A tryptophan on a strand of MraZ, a bacterial transcriptional regulator, was the landmark of this binding site. Near it, helices and a loop presented leucines and phenylalanines alongside an arginine and several acidic residues.

The target sequence was: MFRGRFVHTLDSKGRVSVPTKFREILRAKYDDHLIVTNWDRCLLAYPSEEWKKIEKRLSMLPGFGSDERSCQRFFISGATECTIDPQGRILIPPSLREYAELDKEVVLVGMITGFEVWSKQRWDEEMKRLQANLEKIGNALNNALAKSGP

The starting design, a 92-residue minibinder, was: SDDDVDSMTPSQARLFLAVKLMDRVIHGAPMTPEEAERELQILLRAFARVKGKDHPTYKADVAEIRRIAAENAGDPAAGIVQVLIAMLKKGR

All structures here were computed, and every change in binding was a prediction rather than a measurement. The binder met the target mainly through its second helix, with further contacts from its fifth. Each mutant changed one binder residue in the best design so far and was compared with that design.

Arg14 to Asp reversed the charge of a second-helix residue that formed a salt bridge with the target's Asp67. Predicted binding was about the same, and arginine stayed. The aspartate put two negative charges close together at no evident cost, suggesting that the salt bridge had contributed little.

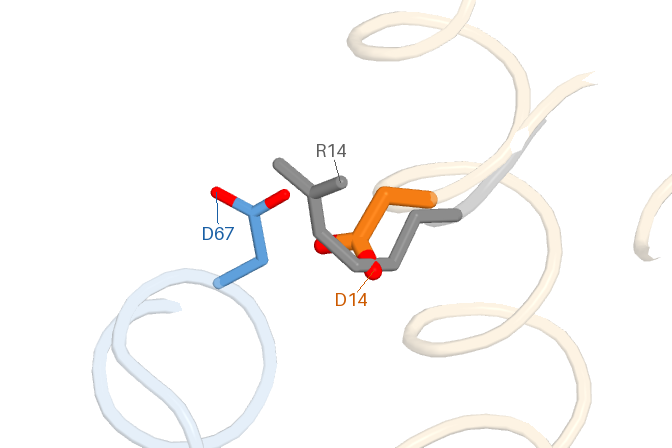
Arg14 to Asp is shown with the old side chain in gray, the new one in orange and the target's Asp67 in blue. Throughout, dashed lines are the polar contacts of just the one model drawn; only those that persist from model to model count as bonds in the text.

Ile26 to Glu replaced a residue farther along that helix, which lay against the target's Trp39 and Phe75 and hydrogen-bonded through its backbone to Arg57. Predicted affinity fell sharply, and the mutant was discarded. The model could no longer place the binder reliably, probably because burying a carboxylate among nonpolar groups strips away its water without compensation.

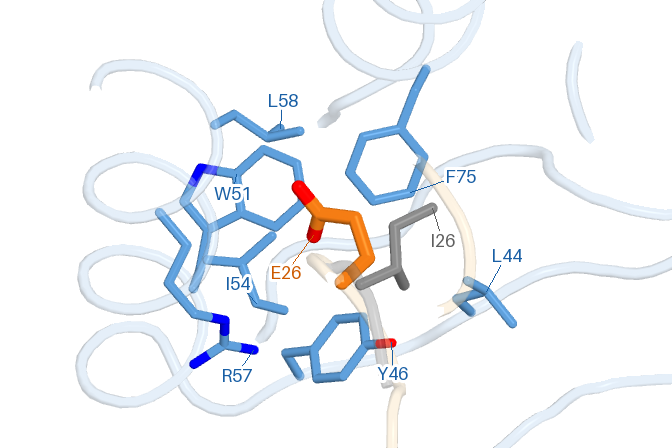
Ile26 to Glu is overlaid on the earlier design's pose, with target residues Leu44, Tyr46, Trp51, Ile54, Arg57, Leu58 and Phe75.

Val19 to Ile enlarged a second-helix residue that only grazed the target's Trp39 and Cys71. The mutation was computed to be neutral and was not kept. Isoleucine did rest against Trp39, but the added contact was apparently too small to matter.

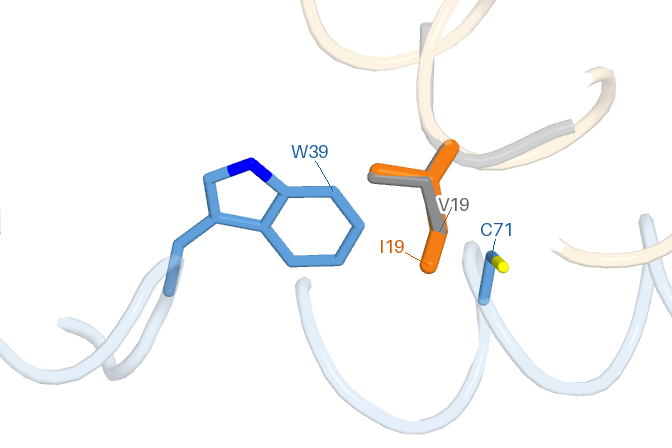
Val19 to Ile is shown with the target's Trp39 and Cys71.

Asp23 to Leu changed a second-helix residue that hydrogen-bonded to the target's Trp39. The modelled interaction got much weaker, so aspartate stayed. No dependable bound arrangement emerged. A leucine side chain cannot accept a hydrogen bond from the tryptophan's ring NH, and that bond may have helped position the helix.

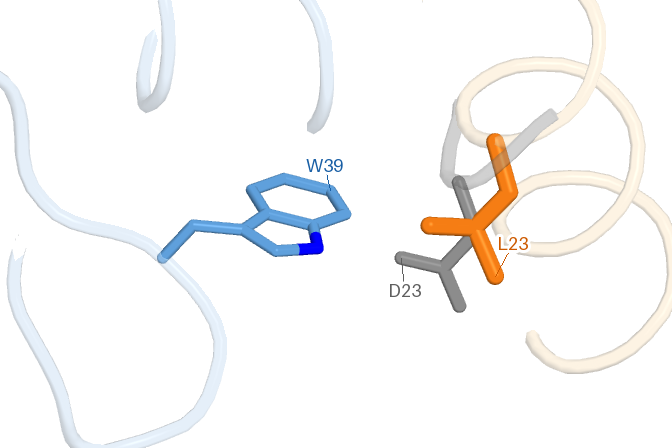
Asp23 to Leu appears beside the target's Trp39.

Leu15 to Tyr placed an aromatic ring where the second helix leaned on the target's Asp67. Predicted affinity hardly moved, and leucine remained. Tyrosine touched both Asp67 and Cys71, so the position seemed to have room for a ring without rewarding it.

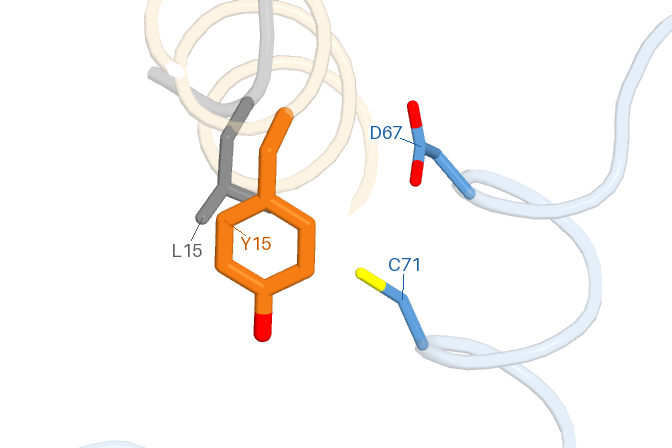
Leu15 to Tyr is drawn with the target's Asp67 and Cys71.

Arg14 to His returned to the salt bridge with the target's Asp67. Predicted binding was stronger, and this mutant became the best design so far. Histidine hydrogen-bonded to Asp67 and also lay against it. Since aspartate here had made little difference, close fit probably counted for more than charge.

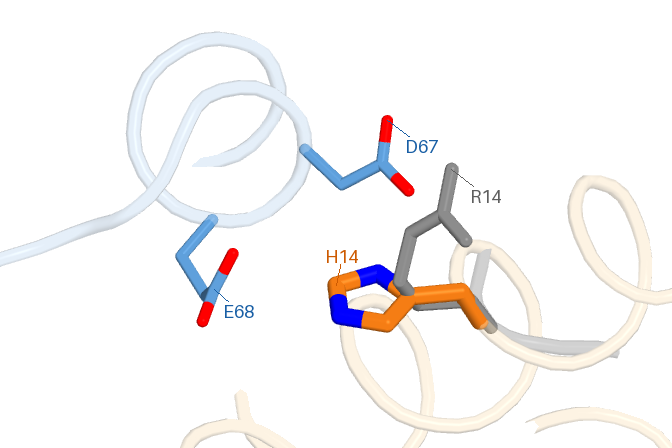
Arg14 to His is shown with the target's Asp67 and Glu68.

Lys89 to Glu reversed a charge on the fifth helix. The lysine had initially touched the target's Phe64, but had no lasting partner in the His14 design. The modelled interaction was essentially unchanged, and lysine was retained. Glutamate found no regular partner either, which likely explained the indifference.

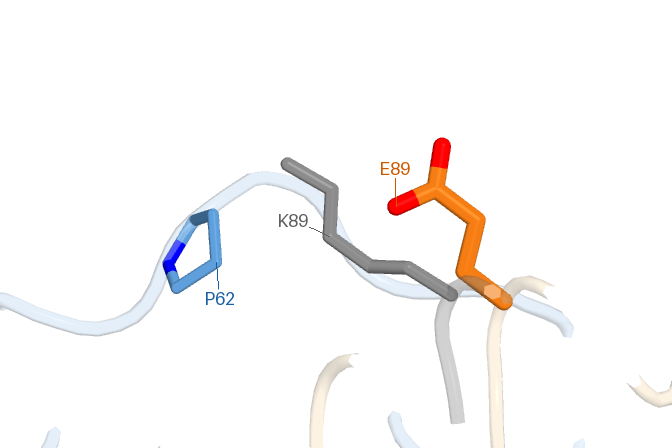
Lys89 to Glu appears with the target's Pro62.

Ile26 to Leu moved the branch point of the side chain touching the target's Trp39 and Phe75. This was computed to be strongly unfavorable and was dropped. Leucine still met both rings, but its backbone made no hydrogen bond to the target's Arg57, and the binder's Met22 lost contact with Phe75. The position appeared to need a particular shape as well as hydrophobicity.

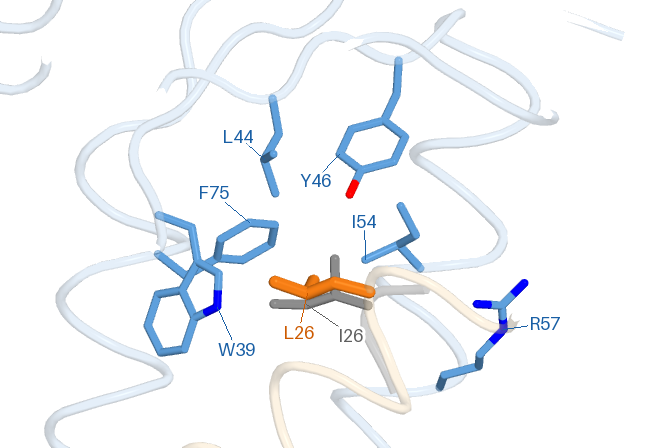
Ile26 to Leu is drawn among target residues Trp39, Leu44, Tyr46, Ile54, Arg57 and Phe75.

Met22 to Phe altered the second helix at the center of the interface, among the target's Trp39, Leu58, Cys71, Gln72 and Phe75. Predicted affinity rose, and the mutation was carried forward with His14. The ring gave up Phe75, kept the other partners and added Leu61, Phe64 and Glu68. It probably filled this broad, largely nonpolar hollow more fully, although the binder's Asp23 now sat near the target's like-charged Asp40.

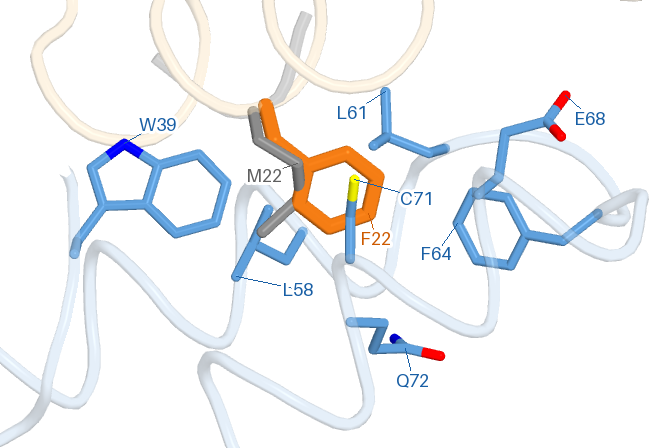
Met22 to Phe is shown with target residues Trp39, Leu58, Leu61, Phe64, Glu68, Cys71 and Gln72.

Phe22 to Glu exchanged that ring, surrounded by the target's Trp39, Leu58 and their neighbors, for an acid. By the model, the mutant was far less likely to bind, and phenylalanine stayed. The binder found no convincing placement, plausibly because the new charge faced both nonpolar surroundings and the target's Glu68.

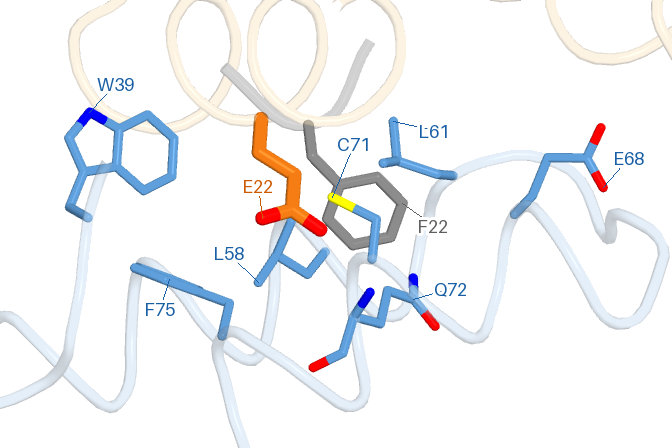
Phe22 to Glu appears with target residues Trp39, Leu58, Leu61, Glu68, Cys71, Gln72 and Phe75.

Gly28 to Asn added a side chain in the loop after the second helix, where glycine had made no consistent target contact. The modelled interaction got stronger, and Asn28 joined the best design so far. It rested against the target's Arg57, and presumably helped by extending the edge of the interface.

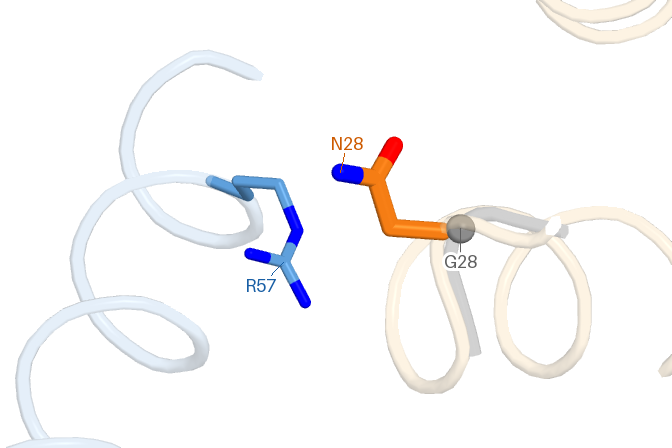
Gly28 to Asn is drawn beside the target's Arg57.

Leu21 to Ile reshaped a second-helix residue touching the target's Leu61. Predicted binding was weaker, so leucine was kept. Isoleucine still reached Leu61, but a salt bridge between the binder's terminal Arg92 and the target's Glu68 disappeared. That loss may have contributed, though the local contacts offered no explanation.

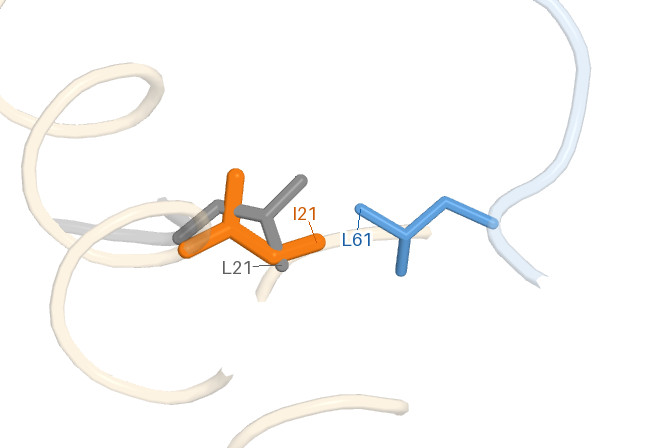
Leu21 to Ile is shown with the target's Leu61.

Ile26 to Leu was tried again, now alongside Phe22 and Asn28, with isoleucine still contacting the target's Trp39, Phe75 and Arg57. Predicted affinity fell steeply, and isoleucine stayed. This time leucine kept all those contacts and added Ile54, so losing the Arg57 hydrogen bond could not explain both results. The binder's Phe22 gained the target's Phe75 but left Leu61, Phe64 and Glu68. In both backgrounds, leucine seemed to disturb the seating of binder position 22.

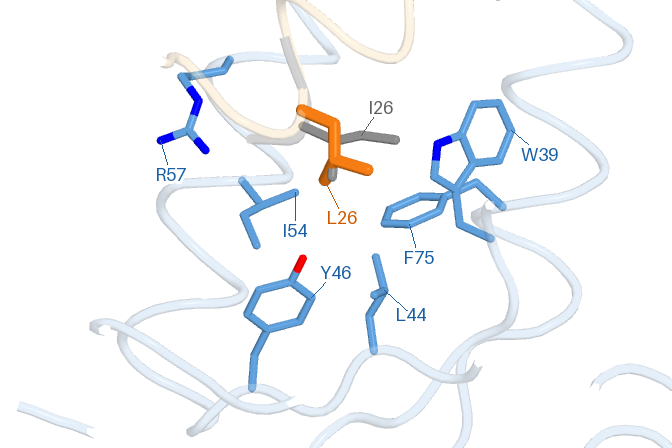
Ile26 to Leu appears among target residues Trp39, Leu44, Tyr46, Ile54, Arg57 and Phe75.

Val25 to Trp enlarged a second-helix residue that touched the target's Arg57, Leu58 and Leu61 and hydrogen-bonded through its backbone to Arg57. The mutation was computed to be unfavorable and was set aside. Tryptophan kept these contacts, reached Met60 and added a hydrogen bond to Arg57's backbone. Neighboring binder residues gained some contacts too, but Phe22 lost the target's Phe64 and Glu68, and Ile26 lost its hydrogen bond to Arg57. The extra bulk probably shifted the helix.

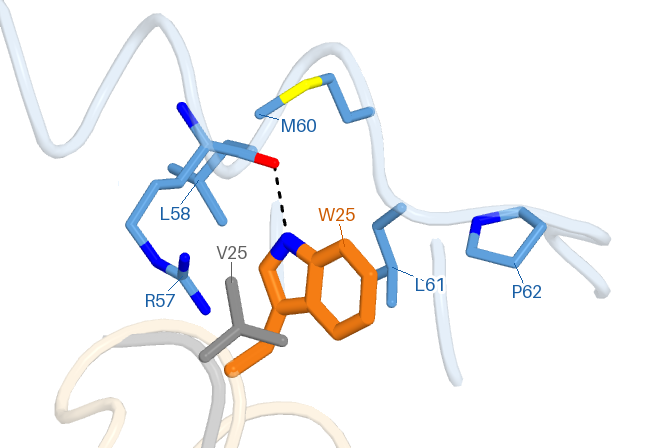
Val25 to Trp is drawn with target residues Arg57, Leu58, Met60, Leu61 and Pro62.

Ala18 to Tyr put a large ring where the second helix lay against the target's Asp67 and Glu68. Predicted binding was much weaker, and alanine remained. Tyrosine touched Phe64, Glu68 and Cys71 and hydrogen-bonded to Glu68's backbone. Other contacts formed too, but the binder's His14 switched from Asp67 to Glu68, and Leu15 lost its backbone hydrogen bond to Asp67. The ring likely pried this end of the helix out of place.

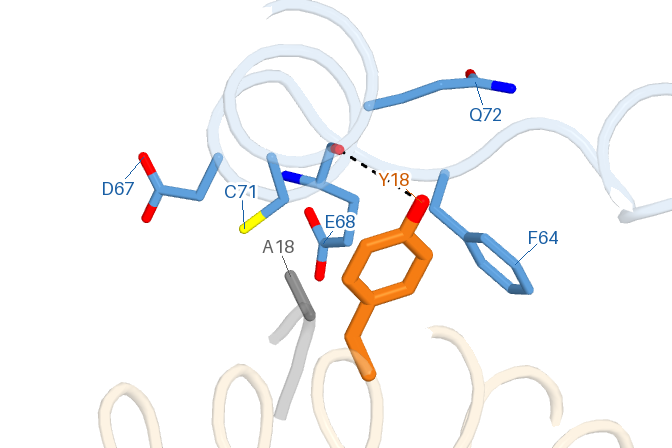
Ala18 to Tyr is shown with target residues Phe64, Asp67, Glu68, Cys71 and Gln72.

Ala18 to Lys brought a positive charge to the same spot beside the target's Asp67 and Glu68. The modelled interaction got far weaker, and the mutant was dropped. Lysine touched Asp67 and Cys71 and hydrogen-bonded to Asp67's backbone. The binder's Leu15 again lost its bond to Asp67, while the target's Phe64 traded Phe22 for the binder's Leu88 and Lys89. Lack of room apparently outweighed complementary charge.

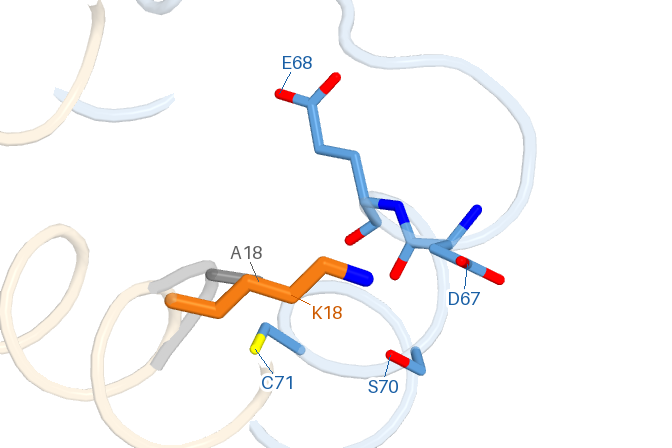
Ala18 to Lys appears with target residues Asp67, Glu68, Ser70 and Cys71.

Asn28 to Asp gave a negative charge to the loop residue resting on the target's Arg57. Predicted affinity held about level, so asparagine stayed. Aspartate kept the contact and added a salt bridge, while the binder's Phe22 lost the target's Phe64. These effects may have cancelled, or the salt bridge may have been worth little.

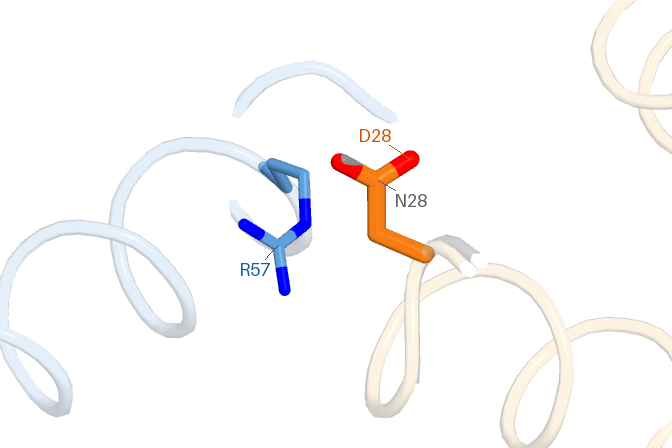
Asn28 to Asp is drawn beside the target's Arg57.

The best design overall combined Arg14 to His, Met22 to Phe and Gly28 to Asn. Its predicted binding was far stronger than the starting design's, and its interface was modelled with confidence.

Its sequence was: SDDDVDSMTPSQAHLFLAVKLFDRVIHNAPMTPEEAERELQILLRAFARVKGKDHPTYKADVAEIRRIAAENAGDPAAGIVQVLIAMLKKGR

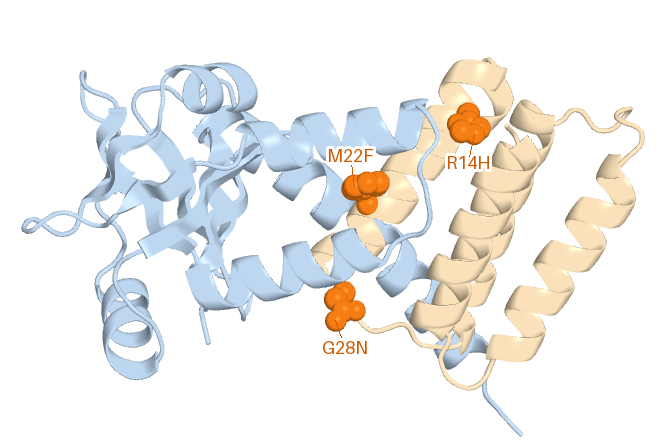
The whole final complex is shown with the target in pale blue, the binder in pale orange and the side chains that differ from the start as orange spheres.

Against MraZ, the predictions favored a closely fitted helix with a nonpolar center. On the binder, that meant phenylalanine at 22 in the hollow beside the target's Trp39, isoleucine at 26 against Trp39 and Phe75, and leucine at 21 and a compact valine at 25 against Leu61. Around this center they favored polar partners for the target: aspartate at 23 for Trp39, histidine at 14 for Asp67, and asparagine or aspartate at 28 for Arg57. Position 18 did best as a small alanine. The predictions argued against glutamate at 22 or 26, leucine at 23, bulk at 18 or 25, and treating leucine and isoleucine as interchangeable. An extra contact or salt bridge was not enough by itself to raise predicted affinity.